# Mutating an antibody against a Methylophaga CBS domain protein

The surface this antibody covered was a patchwork of strands and loops edged by helices, with exposed valines, several acidic side chains, an arginine and a lysine. It belonged to a CBS domain protein from Methylophaga, and the binder was an Fv, the paired variable domains of a heavy and a light chain. All structures and binding outcomes here were predicted by computer, not measured.

Target sequence: MMNVKEIMNTEVKAISPSTLVREAAQIMRDQDIGFLLIADENTLVGTITDRDIVTRGVSQVNDLSEISVDEVMTVKVLACHEENTIEEVATLMNEEQVQRMPVFNDENNLVGVVSIGDMAQHLNSVQVGQALKGIKEGVHTTH

Starting design: VH: QITLKESGPTLVKPTQTLTLTCTFSGFSDSFSGGSESWIRQPPGKALEWLALIYSEGYSYNNPSLKSRLTVTKDTSKNQVVLTMTNMDPVDTATYYCARSELNLPFHYWGQGTLVTVSS VL: DIQMTQSPSSLSTSVGDRVTITCRASQGIDDALAWYQQKPGKAPKLLIYEASTLQSGVASRFSGSGSGTDFTFTISSLQPEDVATYFCQQYFRLPGTFGQGTKLEIK

Here is the predicted structure of the unmutated complex.
């Protein structure tokens, strides 16, 4: 069984919880991404999506330059361990309806990020299909 | 085994500043990968989260109390300190420190310290 | 802030009965929901996190379910030592907020 640490992206890019929402949005635009990790040094604090900025920032904002990401971020972060198998992580992605996960070690340090795309070359088509099915159902079944 | 203990005054007069210290022990590894919080419970009422701190550089205060709270952390002493200004009788509560692993809920709690605010 | 509305506020029932407590979030919190037990004069004890994951060392008669906004805590067969106040807590966004609690008593 292949472990997540064998395929994960070890160049972890995260922003500070004090980063302004405006700055986070600029990073998302410039890098063409909809998702950022928020960390203080190596400690994961939360995550933020472009949807979070729209739905939680816009409704309350007279001035985006004054709001930091810690005011709108999601604190509960779904993560996996570097010793998890890619099959275990694919199952978790399906169950939790996510395409990416931070990866942690035994000392609770953030050591990488893994995506369903990173794992796809090493999973059978049923495993990939199950993970993608979970993600799509989350989008379409929200009330 | 991780343990937490709150220390500080049990009686404070209105308008005074409260300072509470939480001391952690029992860590076998580094003091990283989690957060510490202060939470209070007025007698017979719900818990209220006050503030958290992740490292010596980042903290977050409950917006409803933002201007009154300061939280600092000294990892070399295994201590987290809460300072709360302009105390009022409505702030009478049991104050707890607690620790979360990896932004999960509070796995570890101190026993709490009752702080009474009265003249 | 995300408001947590817990029901009922108090409950009196018999040993061996099934106990059900509900918690509703004012907005979606996925499964970022914990349940605590608190006995008089003591700090809360974590029973369940991620809506349904039992904390290590917690008896199997405790369970949780739900996602989104509606959550349920169940004691399958009430024991005398389960007399306590039970709280839900969301940890989806800062500040983490708690329900008002359910005081559980035995008739």
């Amino acid at each position: 069984m292949m472990n997540v640490k064998e395929i994960m992206n070890t160049e972890v890019k995260a922003i500070s919880p004090s980063t302004l929402v405006r700055e986070a949005a600029q990073i998302m635009r410039d890098q063409d991404i909809g998702f950022l990790l928020i960390a203080d040094e190596n400690t994961l604090v939360g995550t933020i999506t472009d949807r979070d900025i729209v739905t939680r920032g816009v409704s309350q904002v007279n001035d985006l330059s004054e709001i930091s990401v810690d005011e709108v971020m999601t604190v509960k972060v779904l993560a996996c361990h570097e010793e998890n198998t890619i099959e275990e992580v694919a199952t978790l992605m399906n169950e939790e309806q996510v395409q990416r996960m931070p990866v942690f070690n035994d000392e609770n340090n953030l050591v990488g990020v893994v995506s369903i795309g990173d794992m796809a070359q090493h999973l059978n088509s049923v495993q990939v299909g199950q993970a993608l099915k979970g993600i799509k159902e989350g989008v379409h079944t929200t009330h | 085994q991780i343990t937490l203990k709150e220390s500080g005054p049990t009686l404070v007069k209105p308008t005074q500043t409260l300072t509470l210290t939480c001391t952690f022990s029992g860590f076998s590894d580094s003091f990283s990968g989690g957060s510490e919080s202060w939470i209070r419970q007025p007698p017979g009422k719900a818990l209220e989260w006050l503030a958290l701190i992740y490292s010596e550089g980042y903290s977050y205060n409950n917006p409803s109390l933002k201007s009154r709270l300061t939280v600092t952390k000294d990892t070399s002493k295994n201590q987290v300190v809460l300072t709360m200004t302009n105390m009022d009788p409505v702030d009478t509560a049991t104050y707890y420190c607690a620790r979360s692993e990896l932004n999960l809920p509070f796995h570890y709690w101190g026993q709490g310290t009752l702080v009474t605010v009265s003249s | 802030d995300i408001q947590m509305t817990q029901s009922p506020s108090s409950l009196s029932t018999s040993v061996g009965d099934r106990v059900t407590i509900t918690c509703r979030a004012s907005q979606g919190i996925d499964d970022a929901l914990a349940w605590y037990q608190q006995k008089p004069g003591k700090a809360p004890k974590l029973l369940i996190y991620e809506a349904s994951t039992l904390q290590s060392g917690v008896a199997s008669r405790f369970s949780g379910s739900g996602s989104g906004t509606d959550f349920t805590f169940t004691i399958s067969s009430l024991q005398p030592e389960d007399v306590a106040t039970y709280f839900c807590q969301q940890y989806f966004r800062l500040p983490g907020t708690f329900g008002q609690g359910t005081k559980l008593e035995i008739k």

Residues are numbered sequentially along each chain, without an antibody numbering scheme, and binder residues are labelled heavy or light. Each design was built on and compared with the working design, the best so far.

## Light F92D

Light F92D gave a better predicted binder and was carried forward. In CDR-L3, phenylalanine had rested against target R56 and T74. Aspartate formed a salt bridge with R56 and kept the backbone hydrogen bond to target V75, suggesting that pairing the arginine's charge was worth more than covering it with a ring.

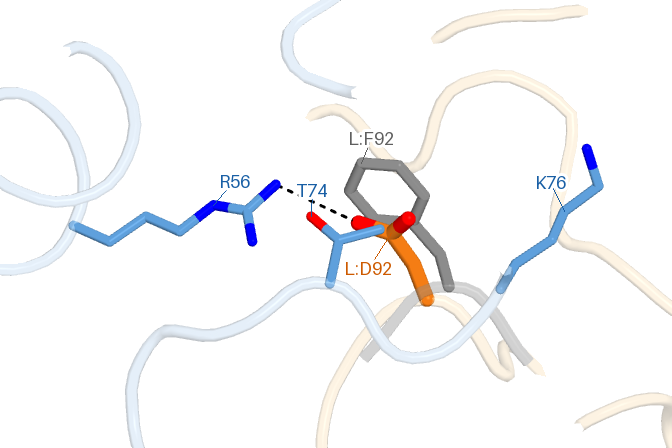
Light F92D with target R56, T74 and K76, showing the old side chain in gray, the new in orange and target residues in blue. These views use one predicted model apiece and draw its polar contacts as dashes; only those that persist from model to model count as bonds in the text.

## Heavy Y54K and light D30E

Together, heavy Y54K and light D30E were predicted to be very harmful. The CDR-H2 tyrosine had lain on target strand residues T43 and V45, while the CDR-L1 aspartate had hydrogen-bonded to target H140. The new complex could not be placed reliably, leaving the cause unclear.

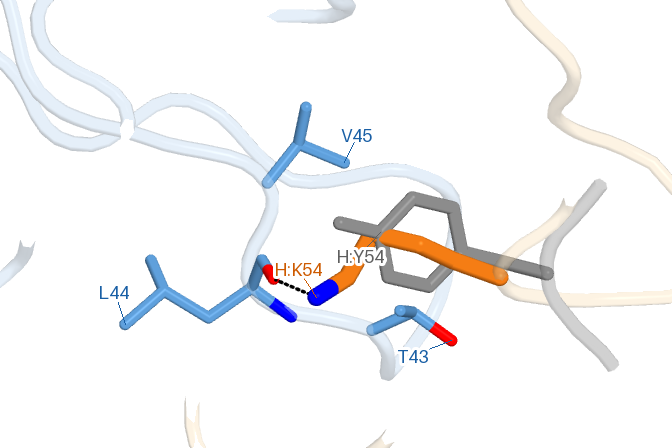
Heavy Y54K with target T43, L44 and V45.

## Heavy E56T

Heavy E56T was predicted to be helpful and joined the working design. Glutamate had put a negative charge in CDR-H2 against target E41. Threonine still touched that loop residue and added a hydrogen bond to target D40, probably relieving repulsion while giving the acidic patch a donor.

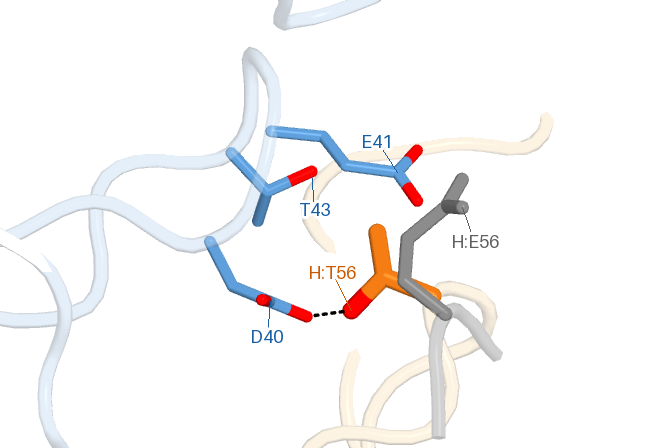
Heavy E56T beside target D40, E41 and T43.

## Heavy Y54M

A far poorer predicted binder came from heavy Y54M. Methionine covered target T43 and V45 as tyrosine had, so the local contacts did not explain the drop. Elsewhere, hydrogen bonds from heavy Y60 to target E71 and from heavy N103 to the target V75 backbone disappeared.

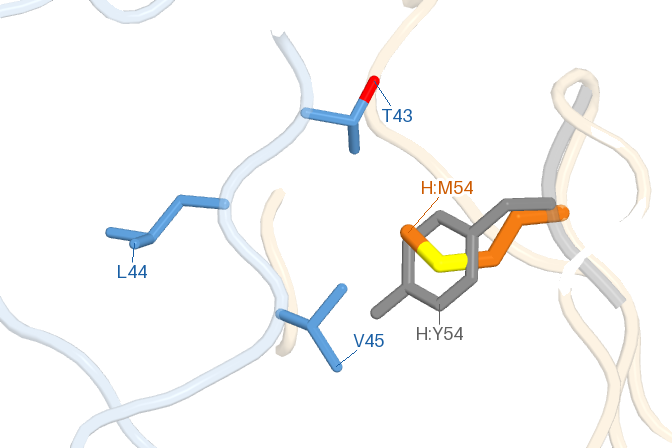
Heavy Y54M with target T43, L44 and V45.

## Light D31Q and light D92Y

Combining light D31Q with light D92Y was predicted to do substantial harm. Glutamine in CDR-L1 only grazed target K76, where aspartate had made a salt bridge. Tyrosine touched target R56 and T74, but replaced the salt bridge to R56 with a hydrogen bond. Losing both charge pairs was a likely cause, though their shares could not be separated.

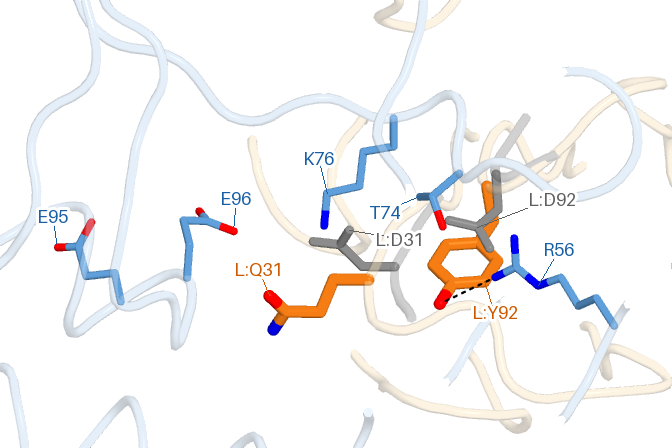
Light D92Y and D31Q with target R56, T74, K76, E95 and E96.

## Heavy T56D

Heavy T56D made a much poorer predicted binder. Threonine had bonded to target D40 and touched E41, whereas aspartate yielded no trustworthy model of the complex. Returning a negative charge to these acidic neighbours plausibly restored repulsion.

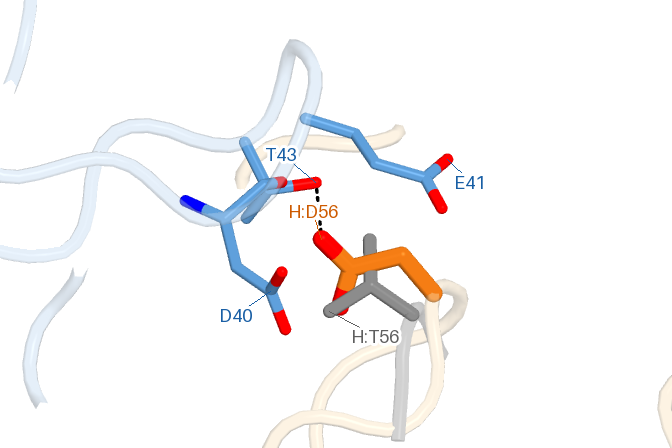
Heavy T56D with target D40, E41 and T43.

## Heavy S30Q

Heavy S30Q was predicted to be harmless, but brought no gain and was not kept. The CDR-H1 serine had only brushed target E107, and the longer glutamine found no lasting partner.

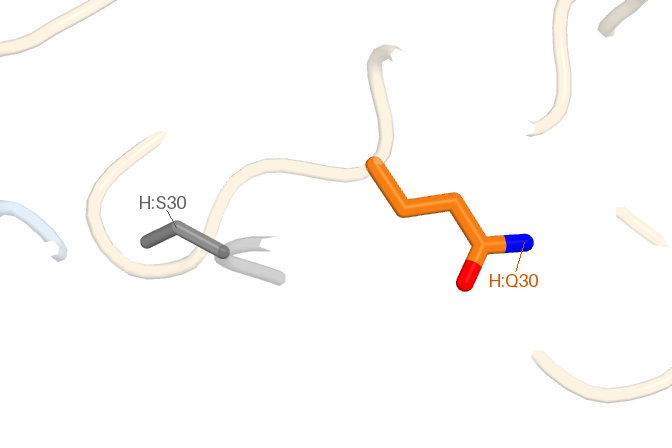
Heavy S30Q, with the old binder laid onto the new pose and no target residue near enough to draw.

## Heavy Y54R

With heavy Y54R, predicted binding was about unchanged, so tyrosine stayed. Arginine preserved the packing on target T43 and V45, hydrogen-bonded to T43 and formed a salt bridge with target D40, although heavy N103 lost hydrogen bonds to the target backbone. Tyrosine and arginine both end in flat, hydrogen-bonding groups, which may suit this strand better than the flexible tips of methionine or lysine.

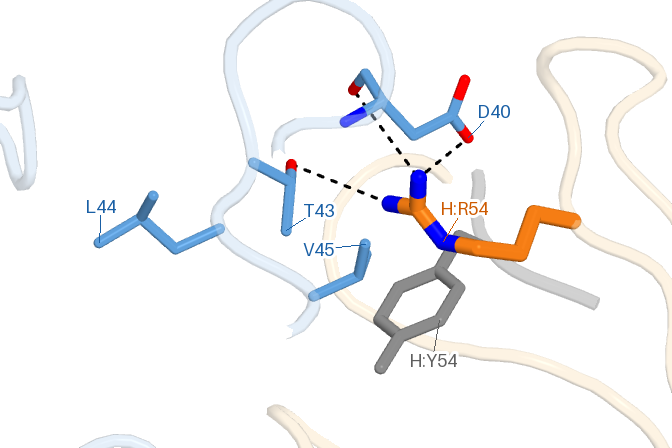
Heavy Y54R beside target D40, T43, L44 and V45.

## Heavy G33A and heavy Y60R

The pairing of heavy G33A and heavy Y60R was predicted to be harmful. Alanine, like glycine, hardly reached target T43 and N108. Arginine in CDR-H2 bonded to the backbone of target D70 without forming a salt bridge, and gave up tyrosine's contacts with target E71. Either that loss or the loss of glycine's flexibility could have mattered.

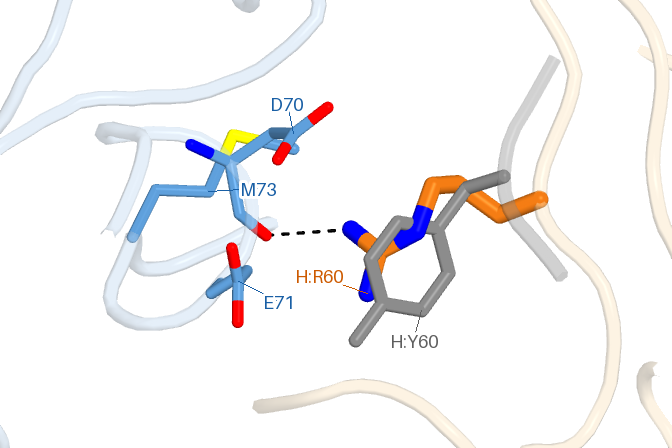
Heavy Y60R with target D70, E71 and M73.

## Light L94Y

Light L94Y gave neither a better nor a poorer predicted binder and was set aside. Leucine in CDR-L3 had leaned on target V75. The larger tyrosine also reached M73 in the same target loop, to no evident benefit.

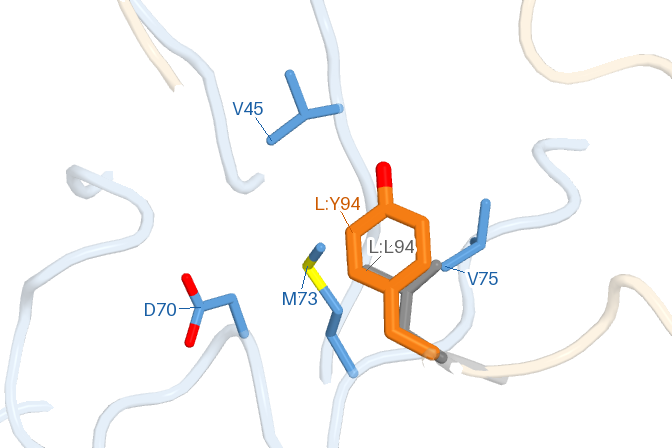
Light L94Y with target V45, D70, M73 and V75.

## Light D31Q and light Y91Q

The design carrying light D31Q and light Y91Q was a poorer predicted binder. Both original residues had held target K76, aspartate by a salt bridge and tyrosine by packing. Light Q31 made no stable contact, and light Q91 only skimmed target V75 and K76. A looser hold on the lysine probably contributed, though neither mutation was tested alone.

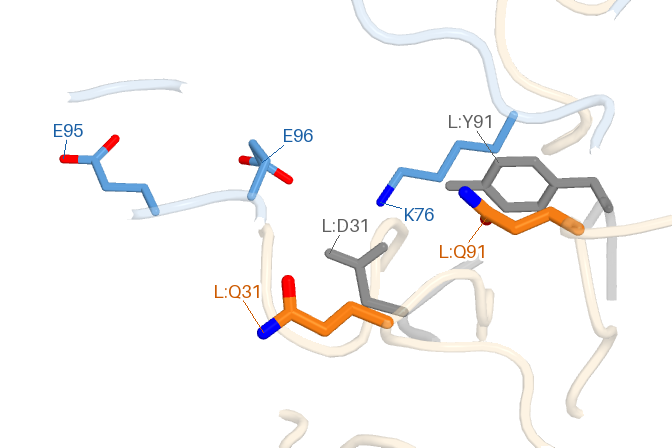
Light D31Q and Y91Q with target K76, E95 and E96.

## Heavy F31N and heavy Y60K

Heavy F31N and heavy Y60K were jointly predicted to be helpful, and both entered the working design. In CDR-H1, phenylalanine had lacked a steady partner, while asparagine hydrogen-bonded to target loop residue N108. Lysine traded tyrosine's contacts with target E71 for a salt bridge to target D70. Either new polar contact, or both, could have supplied the gain.

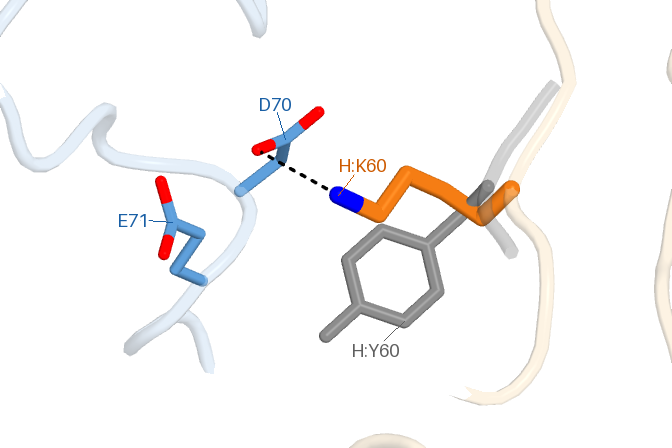
Heavy Y60K beside target D70 and E71.

## Light Q27L and light R93W

Light Q27L with light R93W was predicted to be harmless but no improvement, so neither was retained. Leucine, like glutamine, scarcely met target Q60. Tryptophan removed a positive charge beside target R56, lay against R56 and V72, and bonded to the target E71 backbone. The contacts did not explain why this brought no advantage.

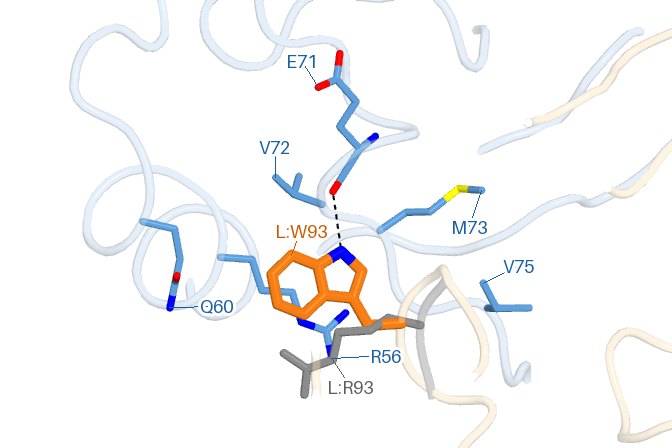
Light R93W with target R56, Q60, E71, V72, M73 and V75.

## Heavy T56N

Heavy T56N produced a poorer predicted binder. Asparagine hydrogen-bonded to both the side chain and backbone of target D40, but lacked threonine's packing on target E41. Hydrogen bonds from heavy N31 to target N108 and from the heavy S32 backbone to target T43 also vanished. Threonine's branched shape may therefore have mattered alongside its neutrality.

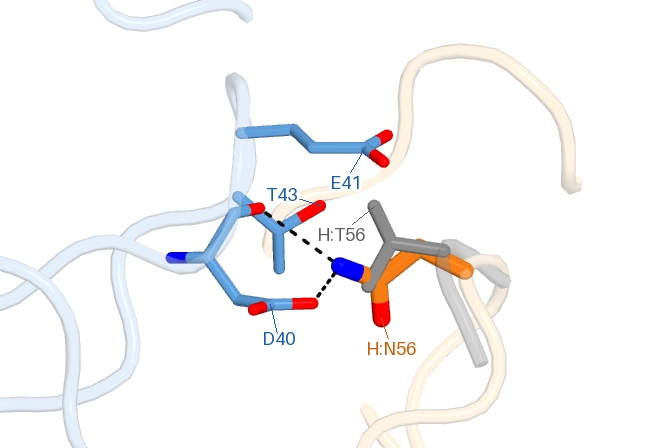
Heavy T56N with target D40, E41 and T43.

## Heavy Y58W

Predicted binding held roughly level with heavy Y58W, which was not adopted. Tryptophan covered target P17, D40, V45 and D70 as tyrosine had, without the hydrogen bond to D70. Broad aromatic packing seemed to be this position's main contribution.

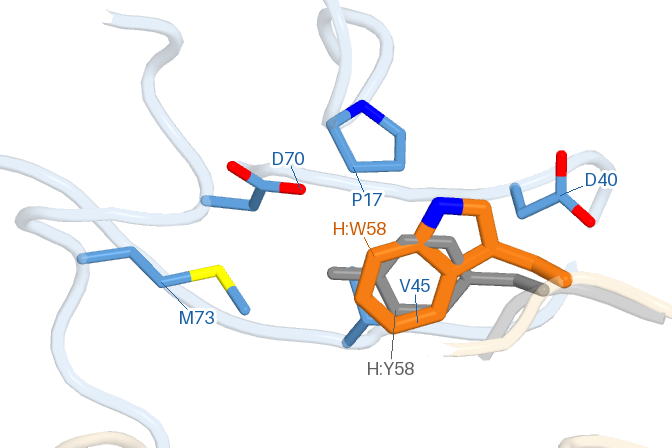
Heavy Y58W with target P17, D40, V45, D70 and M73.

## Heavy S30A and heavy N31R

Heavy S30A plus heavy N31R was predicted to be harmless, with no gain to carry forward. Alanine lost serine's faint contact with target E107. Arginine stayed against target N108 without asparagine's hydrogen bond, suggesting that this bond was dispensable.

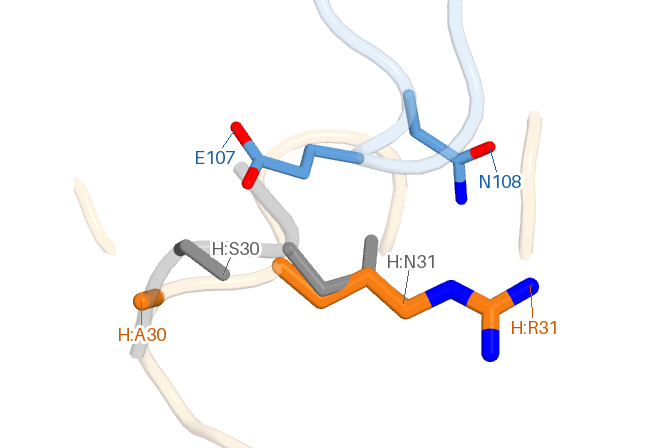
Heavy N31R and S30A with target E107 and N108.

## The final design and what the target wants

The best design overall carried light F92D and heavy F31N, E56T and Y60K. It was a far better predicted binder than the start, with an interface modelled at moderate confidence.

Final design: VH: QITLKESGPTLVKPTQTLTLTCTFSGFSDSNSGGSESWIRQPPGKALEWLALIYSTGYSKNNPSLKSRLTVTKDTSKNQVVLTMTNMDPVDTATYYCARSELNLPFHYWGQGTLVTVSS VL: DIQMTQSPSSLSTSVGDRVTITCRASQGIDDALAWYQQKPGKAPKLLIYEASTLQSGVASRFSGSGSGTDFTFTISSLQPEDVATYFCQQYDRLPGTFGQGTKLEIK

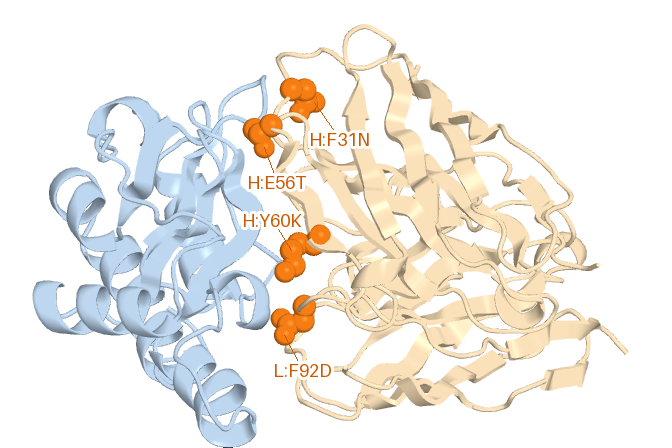
The whole final complex, with the target pale blue, the binder pale orange and side chains that differ from the start as orange spheres.

On the light chain, the predictions favored acids facing the target's basic residues: light D92 at target R56, and light D31 at target K76, with light Y91 packed alongside. Designs that replaced light D31 fared worse, though always with a second mutation.

On the heavy chain, they favored neutral threonine at position 56 beside target D40 and E41, tyrosine or arginine at heavy 54 over target T43 and V45, and an aromatic ring at heavy 58. Heavy K60, facing target D70, was favored in combination with heavy N31. Heavy S32, L102 and N103 also made contacts but were never varied, while heavy 30 and light 27, 93 and 94 tolerated the changes tried.

The predictions argued against an acid or asparagine at heavy 56 and methionine at heavy 54. Lysine at heavy 54 and arginine at heavy 60 were also suspect, although each appeared only as part of a pair.